Engineer: The target is a protein from Hyphomicrobiales containing an alkaline proteinase inhibitor/outer membrane lipoprotein Omp19 domain, with this sequence: MSVARLLRTCFIQAPLIPFAMLAALSAEPAGADEPLAKVIADGKPWEMFVVKRRASNILVFRPDGGGTISDGLASIHPTWRAVPGGICVRPKPGDAERCLDLARTKDGIAASQNGRTVWVLKR

The starting binder is a nanobody: QVQLQESGGGLVQAGGSLRLSCAASGSLSNAAKVGWYRQAPGKQRELVAHSVLGRTINYADSVKGRFTISRDNAKNTVYLQMNSLKPEDTAVYYCNAILENRGGNLNTYWGQGTQVTVSS

Predicted structure:
Amino acid sequence: MSVARLLRTCFIQAPLIPFAMLAALSAEPAGADEPLAKVIADGKPWEMFVVKRRASNILVFRPDGGGTISDGLASIHPTWRAVPGGICVRPKPGDAERCLDLARTKDGIAASQNGRTVWVLKR
Amino acid sequence: QVQLQESGGGLVQAGGSLRLSCAASGSLSNAAKVGWYRQAPGKQRELVAHSVLGRTINYADSVKGRFTISRDNAKNTVYLQMNSLKPEDTAVYYCNAILENRGGNLNTYWGQGTQVTVSS
């Protein structure tokens, strides 16, 4: 089972918020009380526990908006952007963007859609 | 560039044990993932066991309780202890490692494989 098929089934179109307007209104500087998307996207590997599969991938999101997700057999190279309370991810060029709510939990950073956790990122 | 080389395969009777080794030409202490995969004739390569960020170990359901992944970072070696072997464990076993390169990219490395044959 490939990472590419898993990520397509988990990434469904979500509404976009005009990012430039939200960023212009933000009172929070980077690094003081960072959005969780920026905490995740530090260029270092995370364990990406995929809830439906009860198995872990490796996730790297970089500050430049790129990334790599690997299940050990295959890799994909998504792009990402921060949004209020979450992160939007495009798994491959031409794919629909999927937006997930982010929250800290006891076990790591949970990523959820429609109130259902799809991944937990752990370090 | 890291090279991975498996050893320890062979012919064994059902119920027996083997220990596979995977020697790396460089350090595995910062590997994001090390693991073992197998491929039986006519089948897809499948995960057997992996260790993720030194935190989580996952096994395929078919090998849980029988196989154990471990590593010795001083020797740059990953092991797979295989106990209570069954004929359906017959496959070529591959070592795999995922290492972070500069810039936060991930590189995947594979060994050439070692044959395990379990006779009934």

Where does it sit?

Analyst: Against target strands carrying E47, I58, V60, R62 and T68, and loops carrying P45, G72, L73 and R123. All three CDRs take part, while framework residues Y37, R45 and W110 meet target L73. The structures and outcomes here are computed, not measured. Numbering runs sequentially along each chain rather than following an antibody scheme, and every replacement is in the nanobody.

Engineer: The first variant combines R55K in CDR2 with N107D in CDR3. What happens?

Analyst: R55 forms a salt bridge with target E47 and lies against target R123, hydrogen bonding to its backbone. N107 has no lasting contact. The variant is a better predicted binder and becomes the current lead. K55 keeps the R123 contacts but gives up the salt bridge, and D107 stays clear of the target. The bridge therefore looks dispensable, though the contacts don't explain the gain.

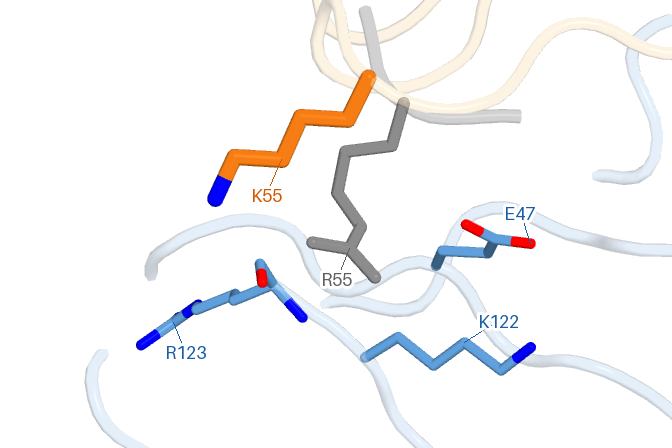
R55K near target E47, K122 and R123, with the old side chain gray, the new one orange and target residues blue. Only one of the repeated predictions is pictured each time, with dashes for its possible hydrogen bonds; the text counts only contacts that most of the models share.

Engineer: What about K33R in CDR1 with G103L in CDR3?

Analyst: K33 rests on target I58, and G103 only grazes target R62. The pair comes out far behind in the prediction. R33 keeps I58 and adds a hydrogen bond to the backbone of target D71, while L103 still just grazes R62. The contacts offer no explanation. Losing glycine's flexibility might strain the loop, but either replacement could be responsible.

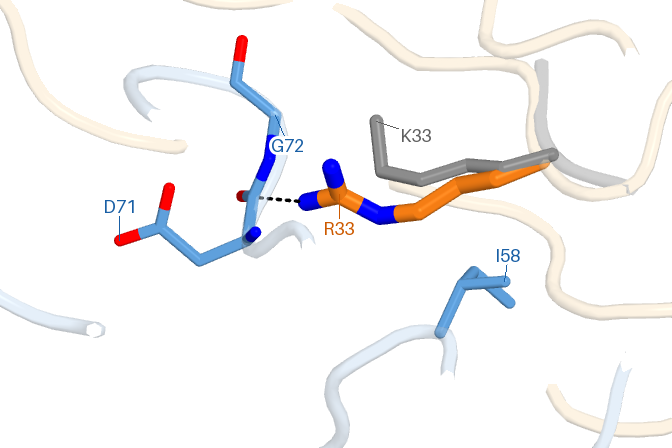
K33R with target I58, D71 and G72.

Engineer: And N58R on its own, in CDR2?

Analyst: N58 only brushes target S56. The prediction is essentially unchanged, so the current lead stays. R58 gains a salt bridge with target E47, a hydrogen bond to S56 and contact with target F49. It also brings positive charge near target K122, which may cancel the benefit.

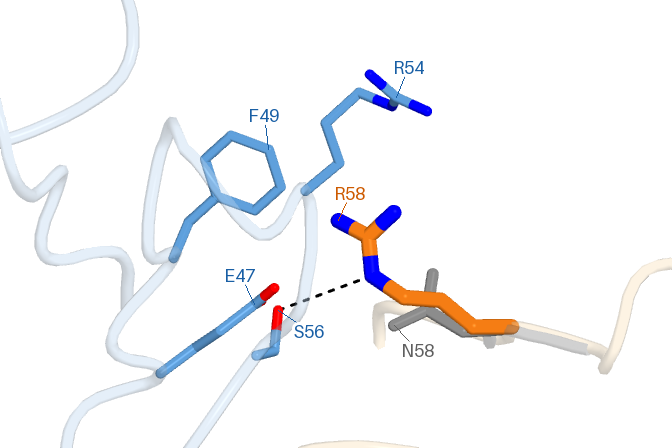
N58R with target E47, F49, R54 and S56.

Engineer: How does G104R fare in CDR3?

Analyst: G104 makes slight contact with target G43, V60 and R62. This variant comes out about level in the prediction and isn't kept. R104 lies against G43 and hydrogen bonds to the backbone of target D42, but approaches target K44. Again, repulsion between like charges may offset the new contacts.

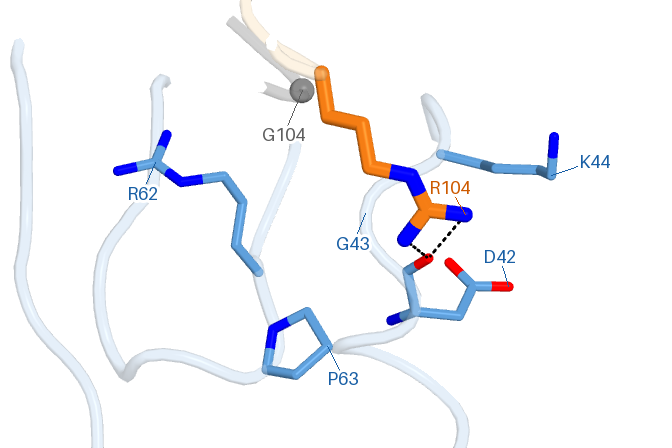
G104R with target D42, G43, K44 and R62.

Engineer: Suppose V52G in CDR2 is paired with I98Y in CDR3.

Analyst: V52 leans on target E47, while I98 skims target I58, S70 and G72. The result is a large predicted loss. No reliable pose emerges, so there are no new contacts to read. Glycine removes a packing side chain and tyrosine adds bulk, and either could unsettle the fit.

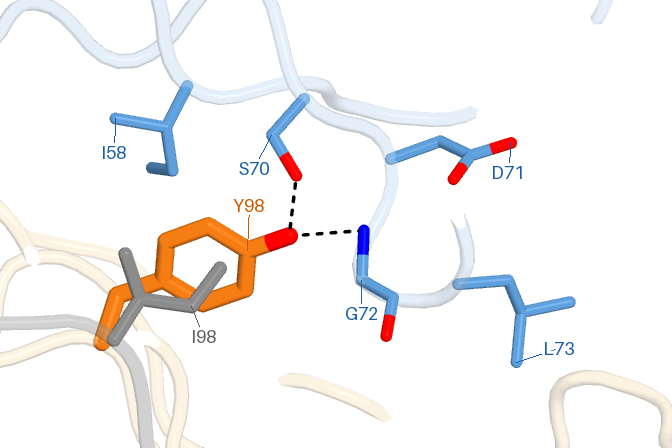
I98Y with target I58, S70, G72 and L73.

Engineer: What if I98Y goes with L53F instead?

Analyst: L53, in CDR2, nestles against target P45, W46 and E47, and I98 has the same light contacts as before. This variant is predicted to bind far worse, and its placement is uncertain. Tyrosine is common to both losses, which makes it a suspect, but a rigid phenylalanine ring may also fit poorly where leucine sits.

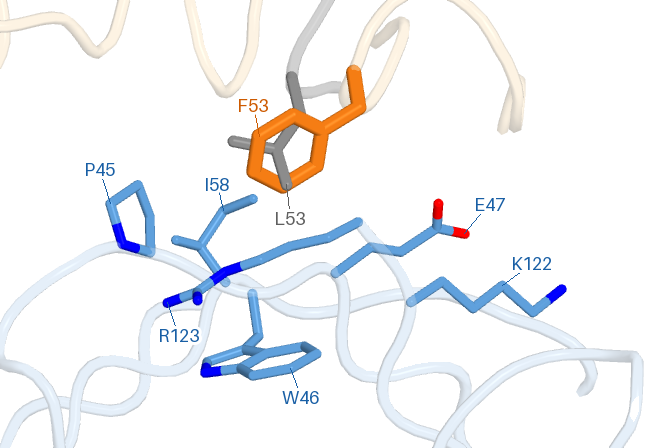
L53F with target P45, W46, E47 and R123.

Engineer: What do G103M and L106D do together in CDR3?

Analyst: G103 grazes target R62, whereas L106 covers target I58, V60 and T68. They make a much poorer predicted binder, with no dependable pose. Putting a carboxylate on that largely nonpolar patch would mean stripping away its water with little in return. That is a plausible cause, although methionine may contribute.

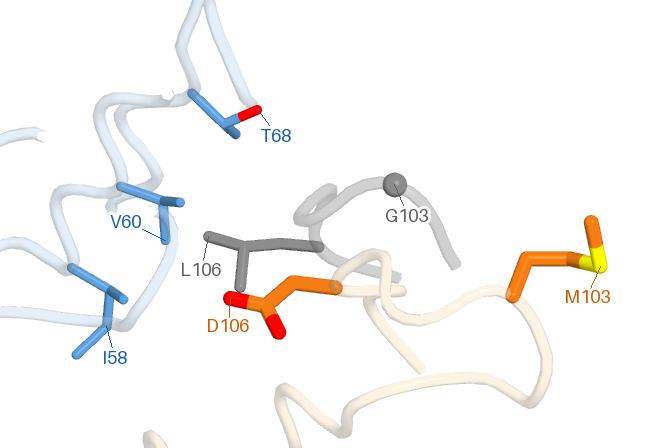
L106D and G103M with target I58, V60 and T68.

Engineer: How about T56V in CDR2 with G103Y?

Analyst: T56 touches target E47 and hydrogen bonds to it, and G103 sits at the margin by target R62. The variant falls far behind in the prediction. Valine resembles threonine in shape but lacks its hydroxyl, so it keeps the contact and loses the bond. Y103 hardly engages R62, and nanobody R45 loses target L73. The missing bond may matter, but every variant replacing G103 has also fared badly.

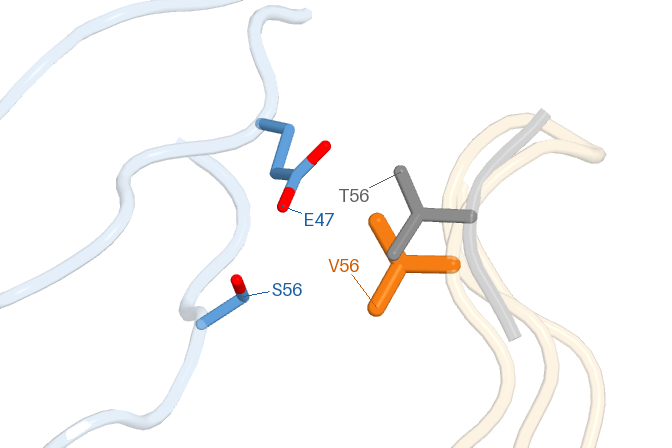
T56V with target E47 and S56.

Engineer: And T56D combined with L106R?

Analyst: These replace the hydrogen-bond partner of target E47 and the leucine over target I58, V60 and T68. A large predicted loss follows, without a trustworthy pose. Both are chemically suspect: aspartate would face a negative glutamate, and arginine would bring charge onto the nonpolar patch.

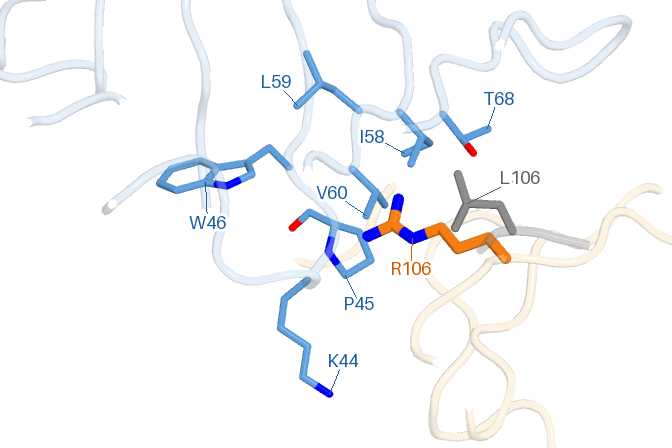
L106R, laid onto the earlier design's pose, with target I58, V60 and T68.

Engineer: What does E100L do by itself in CDR3?

Analyst: In the current lead, E100 forms a salt bridge with target K44 and touches target P45. The variant is predicted to bind better and takes over as the current lead. L100 keeps P45 and reaches target V60. The bridge goes, as do nanobody Y37's hydrogen bond to the target D71 backbone and nanobody R45's contact with target L73. Covering nonpolar surface probably repays more than an exposed salt bridge, which must compete with water.

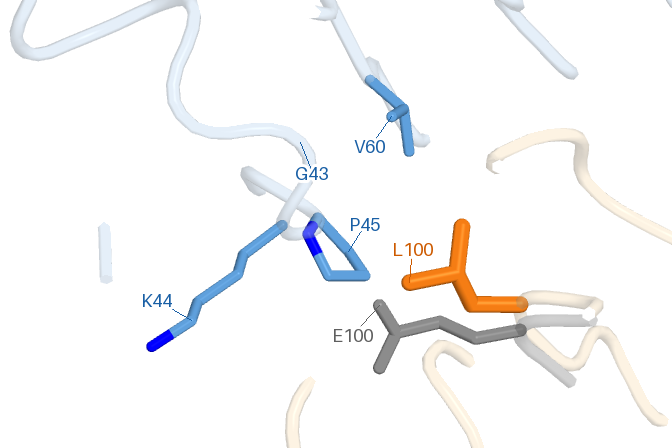
E100L with target G43, K44, P45 and V60.

Engineer: What about a leucine in CDR2, with T56L alone?

Analyst: T56 still touches and hydrogen bonds to target E47. This is a poorer predicted binder. L56 retains the contact but cannot make the bond, and target I58 gains nanobody V52 as a neighbour while losing nanobody A32. With the replacement isolated, the likely lesson is that E47 favors a hydroxyl here, consistent with the valine and aspartate variants.

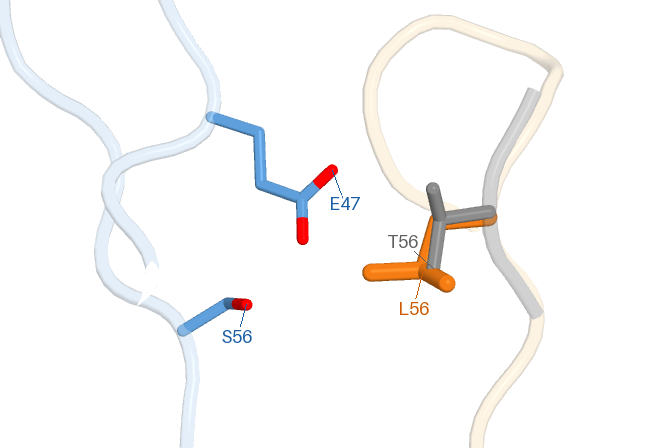
T56L with target E47 and S56.

Engineer: How does K33Q with V52I compare?

Analyst: K33 rests on target I58, and V52 on target E47. The pair comes out ahead in the prediction and is carried into the current lead. Q33 keeps I58 without carrying a charge, and the slightly longer I52 spans E47 and I58. Nanobody R45 regains target L73, and nanobody N96 recovers a hydrogen bond to the target G72 backbone. Snugger, less charged packing around I58 may explain it, but the credit can't be divided.

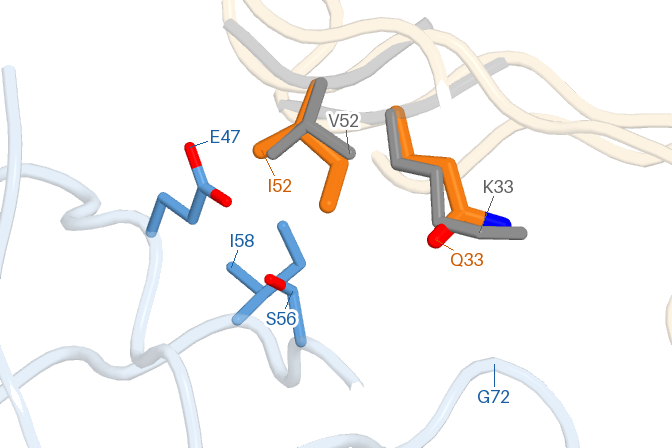
V52I and K33Q with target E47, S56, I58 and G72.

Engineer: What happens with A32W in CDR1 and N96R in CDR3?

Analyst: A32 sits against target P45, and N96 bonds to the backbone of target G72. The variant is predicted to bind much worse, and no convincing pose appears. Both new side chains are far larger, so crowding is plausible at either position.

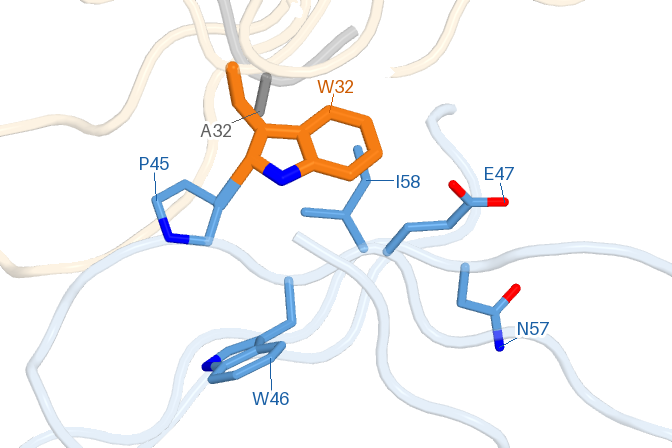
A32W with target P45, W46, E47 and I58.

Engineer: And N96D with I98F?

Analyst: N96 has that bond to target G72, while I98 skims target S70 and G72. This brings a large predicted loss. F98 makes fuller contact with target I58, S70 and G72, but D96 scarcely reaches G72, and the nanobody's G104 backbone loses its hydrogen bond to target R62. Aspartate lacks asparagine's side-chain donor, and the ring may displace the loop, so either could outweigh the extra packing.

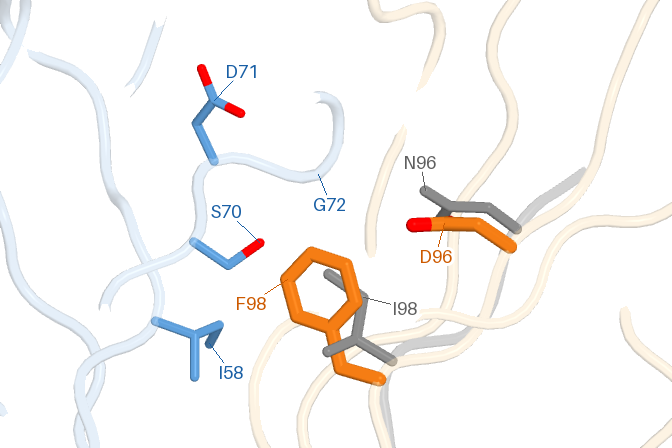
I98F and N96D with target I58, S70, D71 and G72.

Engineer: What about I52H with N96S?

Analyst: I52 spans target E47 and I58, and N96 holds the target G72 backbone. The variant comes out behind in the prediction. H52 keeps both neighbours and adds target S56, including a backbone hydrogen bond. Nanobody T56 gains a backbone bond with E47, and nanobody N58 meets target A55. S96, however, has no lasting contact. Serine may be too short to reach G72, though histidine could also suit I58 less well than isoleucine does.

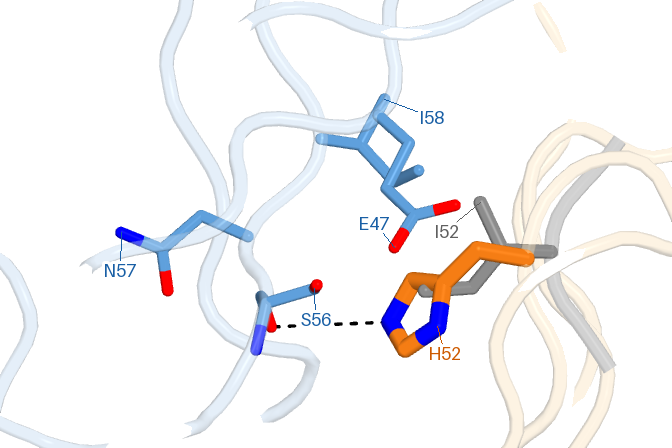
I52H with target E47, S56, N57 and I58.

Engineer: How do N96L and L106G fare?

Analyst: N96 supplies the bond to target G72, and L106 covers target I58, V60 and T68. The variant is a far poorer predicted binder, and its position on the target is unresolved. Leucine's side chain cannot hydrogen bond and glycine leaves the patch bare, so two supports probably disappear together.

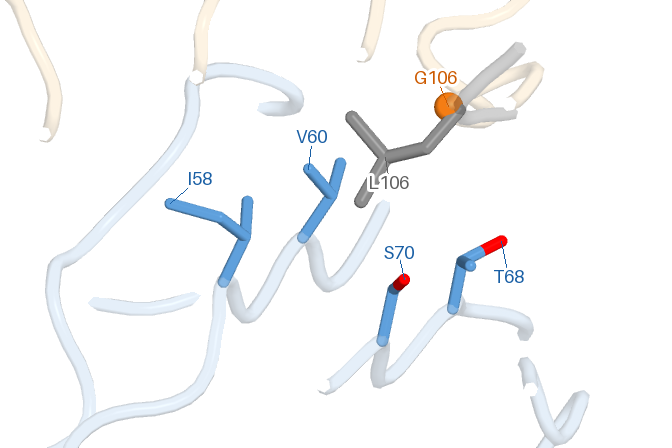
L106G with target I58, V60, T68 and S70.

Engineer: And I52W with I98D?

Analyst: I52 lies across target E47 and I58, and I98 lightly touches target S70 and G72. The pair lands far behind in the prediction. W52 spreads over target E47, S56, N57, I58 and D71, while D98 remains marginal. Nanobody Y37 gains a bond to the G72 backbone and nanobody L53 reaches I58, but nanobody Q33 loses I58. Tryptophan may force an awkward rearrangement, or aspartate may be unwelcome near target D71.

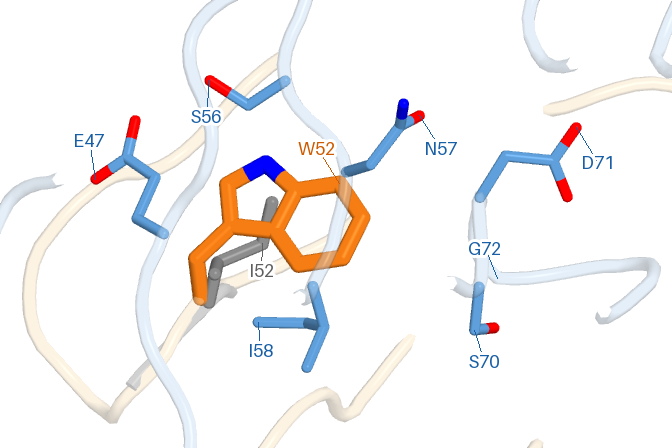
I52W, with the old binder laid onto the new pose, beside target E47, S56, N57, I58 and D71.

Engineer: Which design is best overall?

Analyst: The one carrying K33Q, V52I, R55K, E100L and N107D. It is predicted to bind far better than the start, and its modelled interface is confident. Its sequence is: QVQLQESGGGLVQAGGSLRLSCAASGSLSNAAQVGWYRQAPGKQRELVAHSILGKTINYADSVKGRFTISRDNAKNTVYLQMNSLKPEDTAVYYCNAILLNRGGNLDTYWGQGTQVTVSS

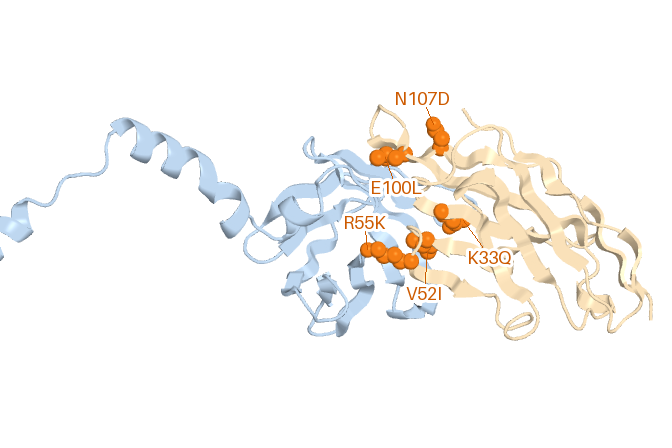
The whole final complex, with the target pale blue, the binder pale orange and side chains that differ from the start as orange spheres.

Engineer: So what does this target want from a binder?

Analyst: The predictions favor moderately sized aliphatic side chains over the target's P45, I58 and V60 surface, supplied by nanobody I52, L53, L100 and L106, with small A32 and neutral Q33 alongside. Leucine at 100 has the clearest support, because it gains as a lone replacement. Framework Y37, R45 and W110 cover target L73.

Around that surface, they favor well-placed hydrogen bonds: the nanobody's T56 hydroxyl to target E47, its N96 amide to the target G72 backbone, its K55 to the target R123 backbone, and its N105 and G104 backbone to target R62.

They argue against losing the hydroxyl at nanobody position 56. More tentatively, since these replacements come in pairs, they disfavor charge or glycine at 106, glycine or aromatic rings at 52, large rings at 32 or 53, and replacing N96, I98 or G103. Arginines added near target K44 or K122 bring no predicted gain, and extra contacts alone do not make a better predicted binder.